The target is ribosome maturation factor RimM.

Target sequence: MENLINIGTIIGTHHLLGSVKMNSIFAETELIIGERVLLEKEDKRKLLTIKNIKRLNDKKLIVDFEEIGNIDQAKELNGFQMKIRRDLLPEKNEDEFYIKDLLGVEVFSDNEKIGEITDVMETAAHDILIIEDIVSKKEIMVPLVDEFVKKIDFKNNRIEVELIEGMRE

Starting nanobody binder, numbered sequentially rather than by an antibody scheme: QVQLVESGGGLVQAGGSLRLSCAASRSTGIIDLMGWYRQAPGKQRELVADIYDDGLAVYADSVKGRFTIARDNAKNTAYLQMNSLKPEDTAVYYCNALLAGATDTSLWGQGTQVTVSS

A model of the two together, with the target as the first chain:
Amino acid sequence: MENLINIGTIIGTHHLLGSVKMNSIFAETELIIGERVLLEKEDKRKLLTIKNIKRLNDKKLIVDFEEIGNIDQAKELNGFQMKIRRDLLPEKNEDEFYIKDLLGVEVFSDNEKIGEITDVMETAAHDILIIEDIVSKKEIMVPLVDEFVKKIDFKNNRIEVELIEGMRE
Amino acid sequence: QVQLVESGGGLVQAGGSLRLSCAASRSTGIIDLMGWYRQAPGKQRELVADIYDDGLAVYADSVKGRFTIARDNAKNTAYLQMNSLKPEDTAVYYCNALLAGATDTSLWGQGTQVTVSS
Repeated sequence: MENLINIGTIIGTHHLLGSVKMNSIFAETELIIGERVLLEKEDKRKLLTIKNIKRLNDKKLIVDFEEIGNIDQAKELNGFQMKIRRDLLPEKNEDEFYIKDLLGVEVFSDNEKIGEITDVMETAAHDILIIEDIVSKKEIMVPLVDEFVKKIDFKNNRIEVELIEGMRE
Repeated sequence: QVQLVESGGGLVQAGGSLRLSCAASRSTGIIDLMGWYRQAPGKQRELVADIYDDGLAVYADSVKGRFTIARDNAKNTAYLQMNSLKPEDTAVYYCNALLAGATDTSLWGQGTQVTVSS
């Protein structure tokens, strides 16, 4: 049983008073206001208290932390993944939750980060991961099938893929 | 200054057991999260186990069912019981603690070597 759930990645600041912008489709934001959340990036970690959360759109949240009061402090959080305790959530949303949390998940090929998932395109045959290439900033399209997606690790905010020549332009 | 004092590492045969401990030298409040990371040569440091102040434990998949983390809040000490050890568990194990109410107070121990011989 997984006791922590990755709900997204901080992608920048929002205004001057310490708010952050976050890639996340996590819907139950009211359940975590006032709660401690774990922020992780590589081997750095912080435990911060959610002061407020506002949904900007289907894929983005604006988050305030009690401990963060200015833009310089907020900038230090860029790139951190936010993880919450599962016991804050109803038990029956795991599958739906899994689908909604693909956005912002980091993508690796041969143990090197190649980008993050920015969208998932549904087709009649299978879903397609849309990944922003960290180098070129162009889209990489990877079918969500066993030939290309080798491991999905929400605990570590990581998907491992095996690309063929031509997939990464 | 708060320091983490680690003990319990060593050399053990595959299938054996070790118990690590990590004590904070001082407490002026609640240590929210204590746990261990490990780093094998040539690899990145990875989470092994964490435990919250209320006893909620989190484990890496590679150690679930073999390792058990516990803490004694009165002593500000965490324990990692490592059973059924495998050669791939060989690494330097680092204690980590997050202090309540501070944004940059992640504390690291100096590390203890665990070596599992086949």

All structures and outcomes here are computed predictions, untested by experiment.

## Mutant 1: Y52Q

Once Y52Q is made, the binder is predicted to grip the target far more loosely than the starting design does. Binder Y52, in CDR2, rests against target L4 and R85, and with glutamine there no reliable binding pose emerges. A flexible amide probably cannot replace the broad surface of an aromatic ring.

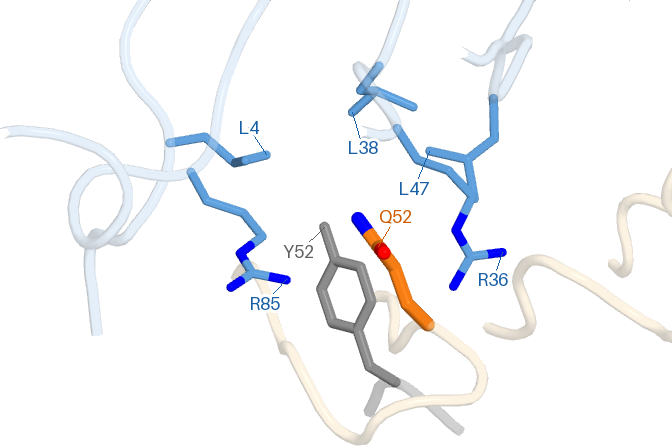
Y52Q, with the old side chain in gray, the new in orange, and target L4, R36, L38, L47 and R85 in blue. In every panel, a dashed line is a polar contact in that particular model; a bond that most other predictions lack is treated as absent in the text.

## Mutant 2: Y52D

Given Y52D, the binder is expected to bind much worse. Aspartate might seem a natural partner for target R85, but the ring's contacts with that arginine and target L4 are given up, and the pose again becomes uncertain. Shape appears to matter more than charge here, and the starting design remains the running best.

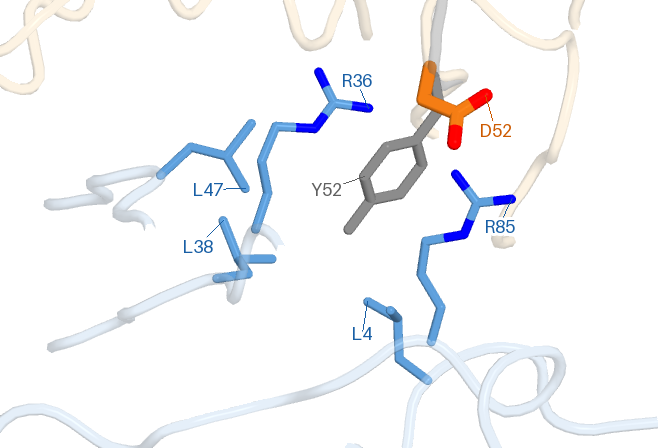
Y52D laid onto the earlier design's pose, with target L4, R36, L38, L47 and R85.

## Mutant 3: D53N+N96Y

The D53N+N96Y mutant is modelled to engage the target less strongly than the running best. In the binder's CDR2, D53 forms a salt bridge with target R36, whereas neutral N53 finds no lasting partner. In CDR3, Y96 still touches target R45 but lacks the hydrogen bond that N96 makes to it. Either loss could explain the result, and the removal of a like-charge pairing between binder D50 and target E40 does not compensate.

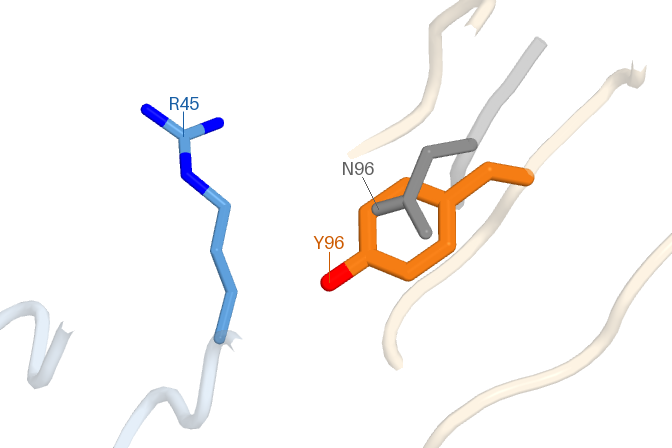
N96Y beside target R45.

## Mutant 4: N96E

N96E makes little difference to predicted binding, and it is not kept. The binder trades asparagine's hydrogen bond and close fit with target R45 for a salt bridge to the same residue. Binder D50 no longer sits near target E40, but binder L33 and T103 lose contact with target R45 and L48, respectively. A new salt bridge need not be a net gain when it replaces a good polar contact.

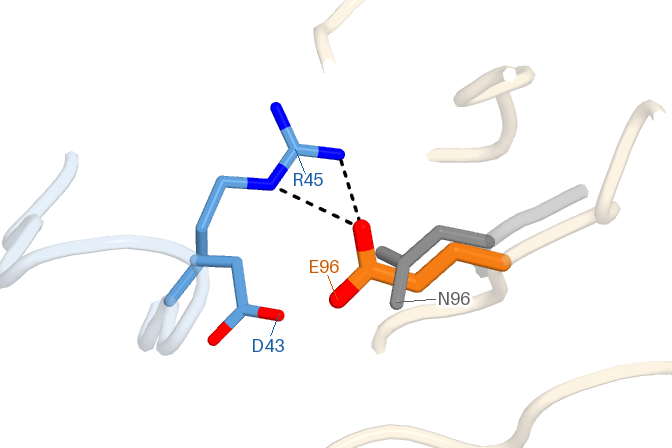
N96E with target D43 and R45.

## Mutant 5: S106Q

Set against the running best, the S106Q mutant is computed to bind tighter. Binder S106, in CDR3, only grazes target R45. The longer glutamine hydrogen-bonds to the backbone of target D43 and R45 and lies along K44 and R45. That reach apparently outweighs the loss of binder T103's contacts with target K46, L48 and E67. S106Q is carried forward.

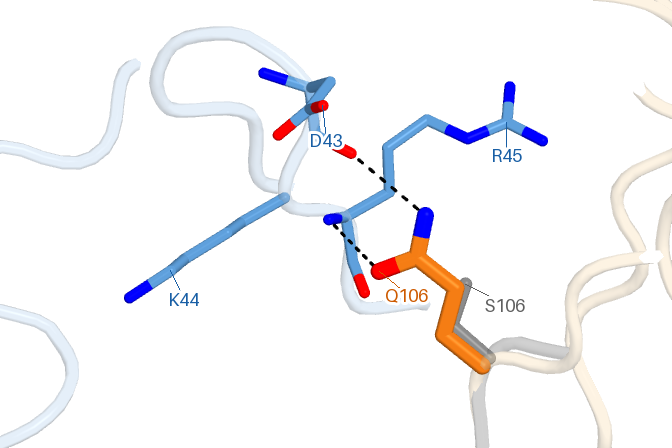
S106Q with target D43, K44 and R45.

## Mutant 6: D54E

Once D54E is made, the predicted grip is far looser than that of the running best. Binder D54, in CDR2, forms a salt bridge with target R85. Glutamate keeps it and also reaches target R36, while binder Y37 loses contact with target D43. These contacts do not explain so large a drop.

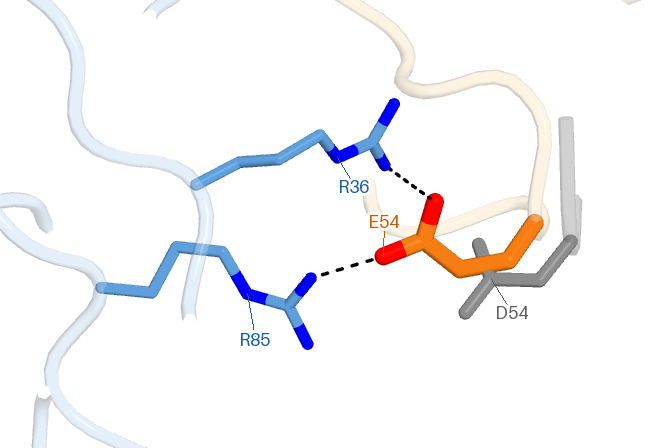
D54E with target R36 and R85.

## Mutant 7: D32Y+L98Q

If the binder is given D32Y+L98Q, it is expected to bind much worse. Its CDR1 residue D32 pairs with target R36 and touches L47, while its CDR3 residue L98 lies across target R45, K46 and L47. The mutant cannot be placed on the target with confidence. It gives up both a complementary charge and a nonpolar surface, so neither replacement can take the blame alone.

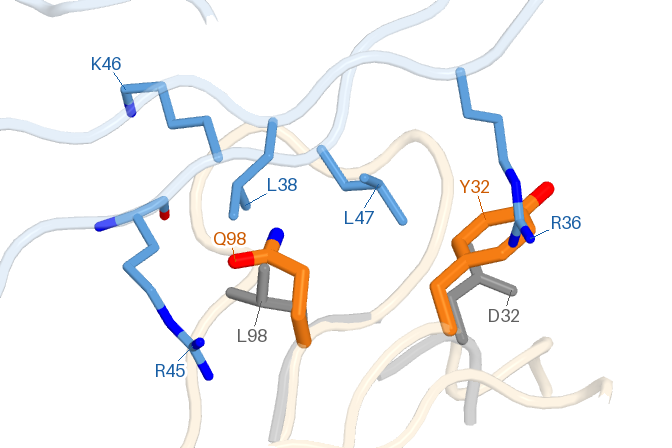
D32Y+L98Q laid onto the earlier design's pose, with target R36, L38, R45, K46 and L47.

## Mutant 8: L56Y+A57T

The L56Y+A57T mutant is predicted to engage the target more strongly than the running best. Binder L56, in CDR2, leans on target N3 and R85. Tyrosine keeps those contacts, extends to target D87 and hydrogen-bonds to the backbone of N3 and R86. Binder T57 retains alanine's backbone hydrogen bond to target N3. Elsewhere, binder Y52 meets target L47, and binder T103 regains target K46 and E67. The contacts point toward tyrosine, though neither replacement is tested alone. Both join S106Q in the running best.

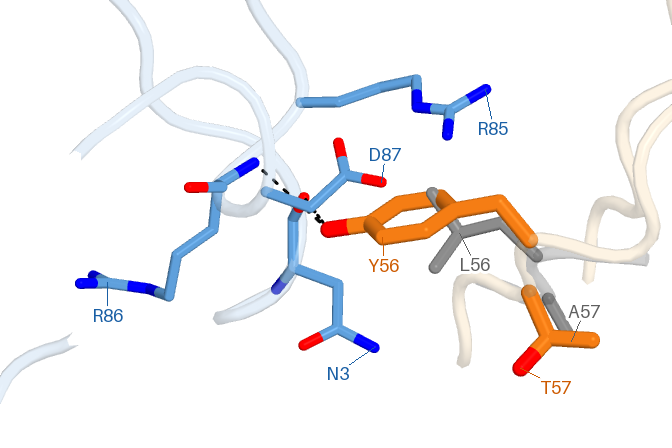
L56Y+A57T with target N3, R85, R86 and D87.

## Mutant 9: Y52D+Q106E

Compared with the running best, Y52D+Q106E is computed to bind far more weakly. No dependable pose remains once binder Y52's ring is taken from target L47 and R85 and binder Q106 becomes an acid. Glutamate lacks the amide that can donate hydrogen bonds to the target backbone, but Y52D was already very damaging alone, so the effect of Q106E is unknown.

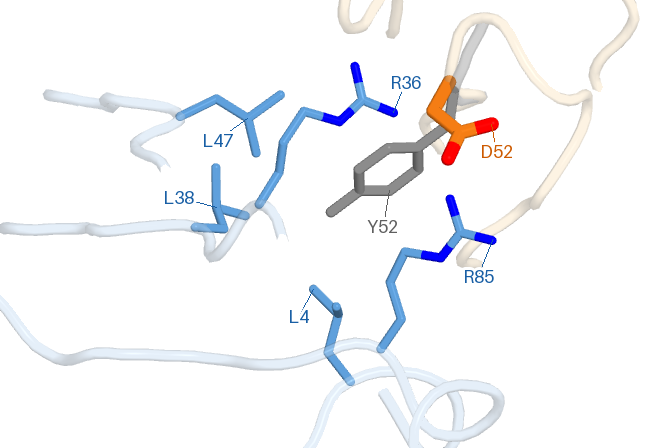
Y52D laid onto the earlier design's pose, among target L4, R36, L38, L47 and R85.

## Mutant 10: L98D

L98D greatly impairs predicted binding. Binder L98 lies against target R45 and K46, whereas aspartate forms a salt bridge with K46 and leaves R45. Binder Q106 also stops resting on target R45, although binder L33 and L99 gain contacts. Arginine and lysine have long hydrocarbon stems, and leucine probably suits these better than a charge that must shed water to fit.

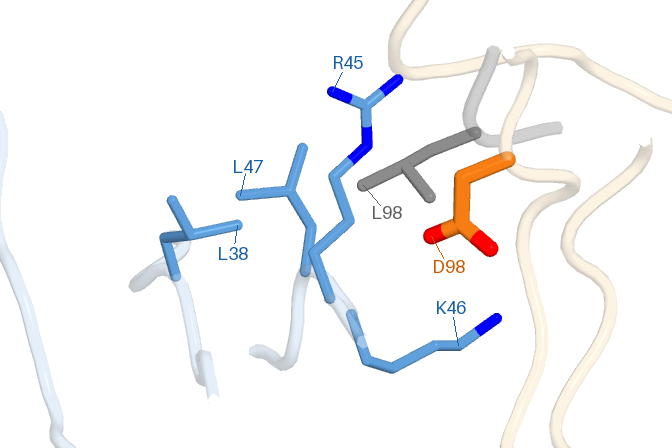
L98D with target L38, R45, K46 and L47.

## Mutant 11: D32E+D54L

With D32E+D54L in place, the binder is predicted to hold the target far more loosely. Binder E32 preserves aspartate's contacts with target R36 and L47, but binder L54 loses the salt bridge to target R85 and gains nothing steady. Binder D53 also loses its bridge to target R36. Disruption of this acidic patch is a plausible cause, though the replacements cannot be judged separately.

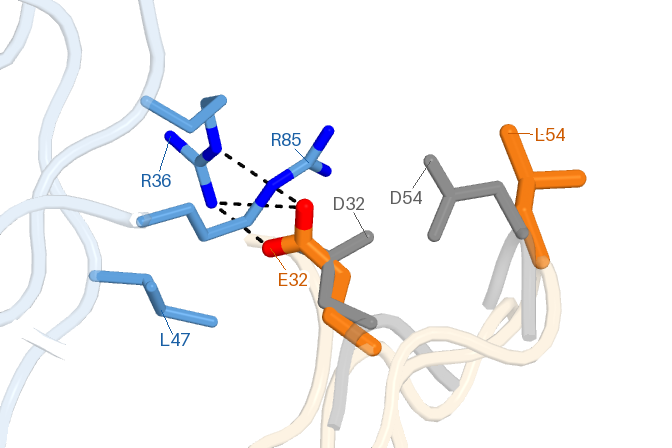
D32E+D54L with target R36, L47 and R85.

## Mutant 12: L33S

Given L33S, the binder is expected to bind much worse. In the running best, its CDR1 residue L33 only brushes target L38 and R45, and serine keeps just a faint contact with R45. Binder Q106 comes away from target K44, and binder T103 shifts from target E67 toward K46. These small changes hardly account for the outcome; leucine may help support the binder's own loops.

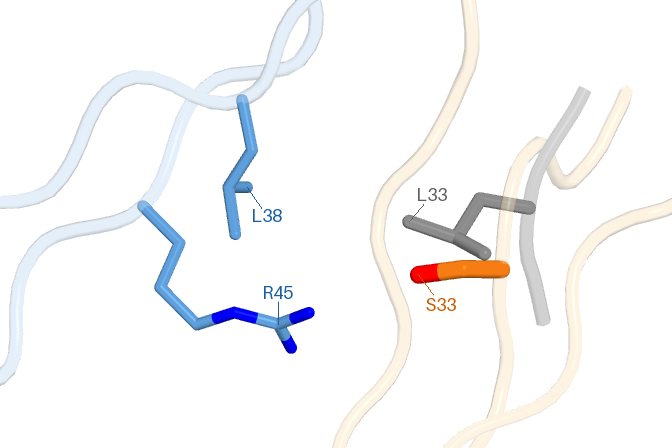
L33S with target L38 and R45.

## Mutant 13: T103D

The T103D mutant is modelled to engage the target about as strongly as the running best, which stays unchanged. Binder T103, in CDR3, makes a backbone hydrogen bond to target K46 and touches E67 and I68, whereas aspartate scarcely reaches K46. Binder A102 takes over the contacts with target K46 and E67, and binder G101 bonds to the backbone of target L47. The loop seems able to compensate by rearranging.

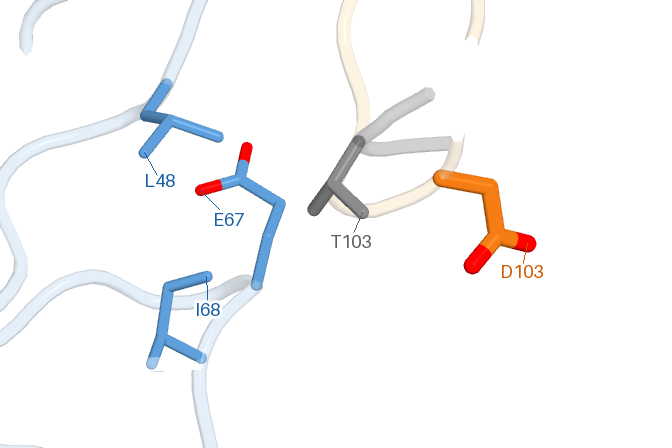
T103D with target L48, E67 and I68.

## Mutant 14: L33D

Against the running best, the L33D mutant is computed to bind far more weakly. Binder L33 has only glancing contact with target L38 and R45, yet aspartate leaves no trustworthy pose. Together with L33S, this suggests that the position needs nonpolar bulk, even with an arginine nearby.

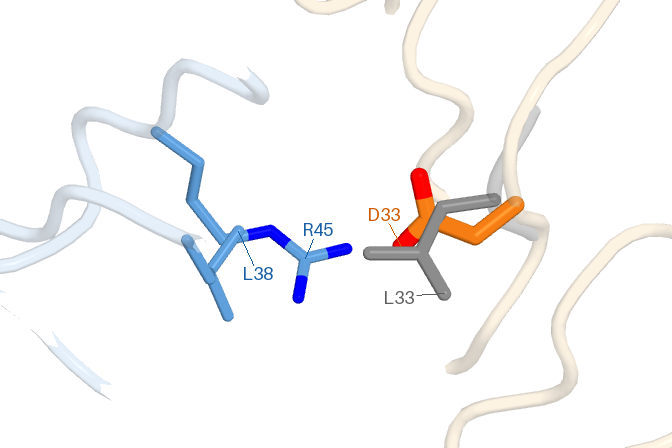
L33D laid onto the earlier design's pose, with target L38 and R45.

## Mutant 15: A100L

A100L improves predicted binding. Binder A100, in CDR3, has no persistent contact, but leucine reaches target R36, L47, L48 and E67, probably covering nonpolar surface that alanine is too short to use. Binder G101 gains a backbone-to-backbone hydrogen bond with target L47, which binder Y52 now leaves, and binder A102 replaces T103 at target K46 and E67. A similar rearrangement brought no gain with T103D, so the benefit likely comes from leucine's own contacts. A100L is carried forward.

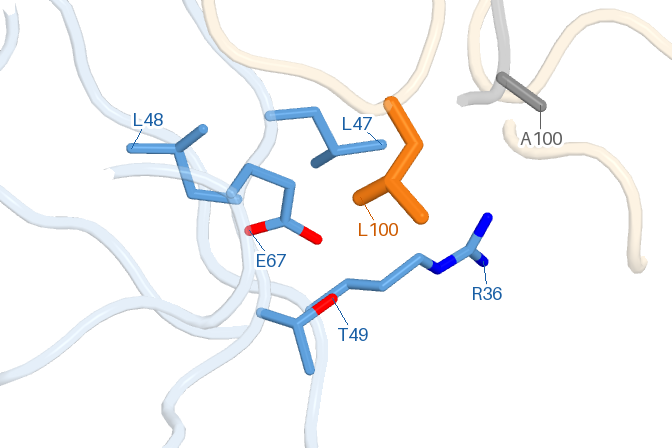
A100L, with the old binder laid onto the new pose, beside target R36, L47, L48, T49 and E67.

## Mutant 16: Y56F

Once Y56F is made, the binder is predicted to grip about as tightly as the running best, so Y56 stays. Phenylalanine keeps the ring against target N3, R85 and D87 but, lacking a hydroxyl, loses the hydrogen bonds to the backbone of N3 and R86. The ring therefore seems to matter more than those bonds, which may only replace bonds to water.

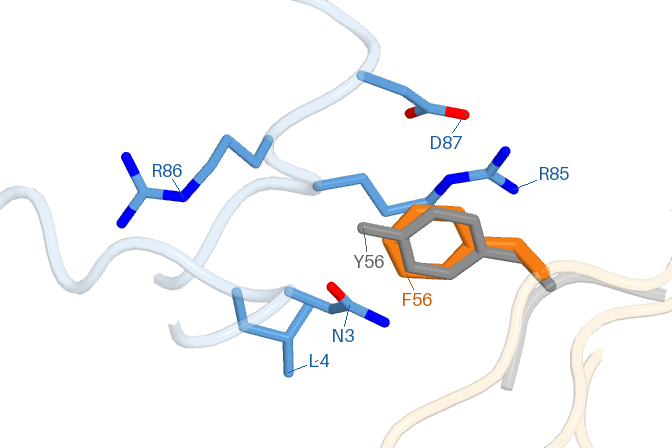
Y56F with target N3, L4, R85, R86 and D87.

## What the predictions favor

The best design overall carries L56Y+A57T+A100L+S106Q. It is predicted to bind far better than the starting design, with a confidently modelled interface.

Final sequence: QVQLVESGGGLVQAGGSLRLSCAASRSTGIIDLMGWYRQAPGKQRELVADIYDDGYTVYADSVKGRFTIARDNAKNTAYLQMNSLKPEDTAVYYCNALLLGATDTQLWGQGTQVTVSS

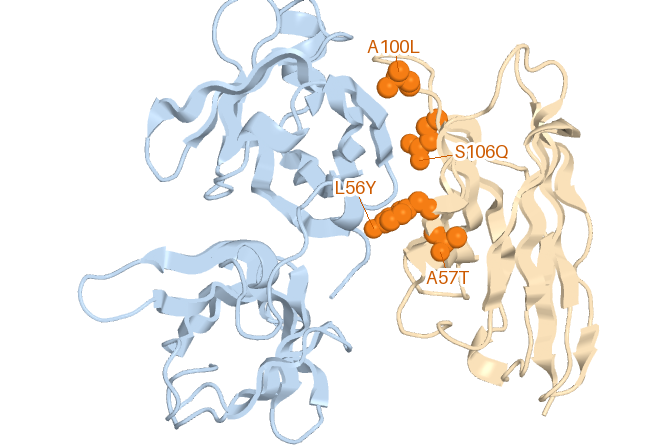
The final complex, with the target in pale blue, the binder in pale orange and side chains that differ from the start as orange spheres.

The predictions favor a binder that meets RimM's arginines with both acids and nonpolar surface. Binder D32 and D53 pair with target R36, binder D54 with target R85, and binder D50 with target R45. Position 54 prefers aspartate even to glutamate. Aromatic rings at binder positions 52 and 56 lie against target R85, with tyrosine and phenylalanine serving about equally at 56.

Along target residues 43 to 48, the favored binder has leucines at 98 and 100, a glutamine at 106 long enough to reach the target backbone, and main-chain hydrogen bonds from G101 and A102. Binder position 96 accepts asparagine or glutamate opposite target R45, and binder position 103 tolerates aspartate. The binder's framework residues Y37, R45 and W108 also meet target D43, though no mutant tests them.

The main thing to avoid is trading the binder's Y52, L33 or L98 for small or polar side chains, even where a positive charge on the target seems to invite an acid. Mutants that remove an aspartate at binder position 32, 53 or 54 also fare worse, although each carries a second replacement. The predicted gains come from preserving this core while lengthening side chains around it to reach more of the target.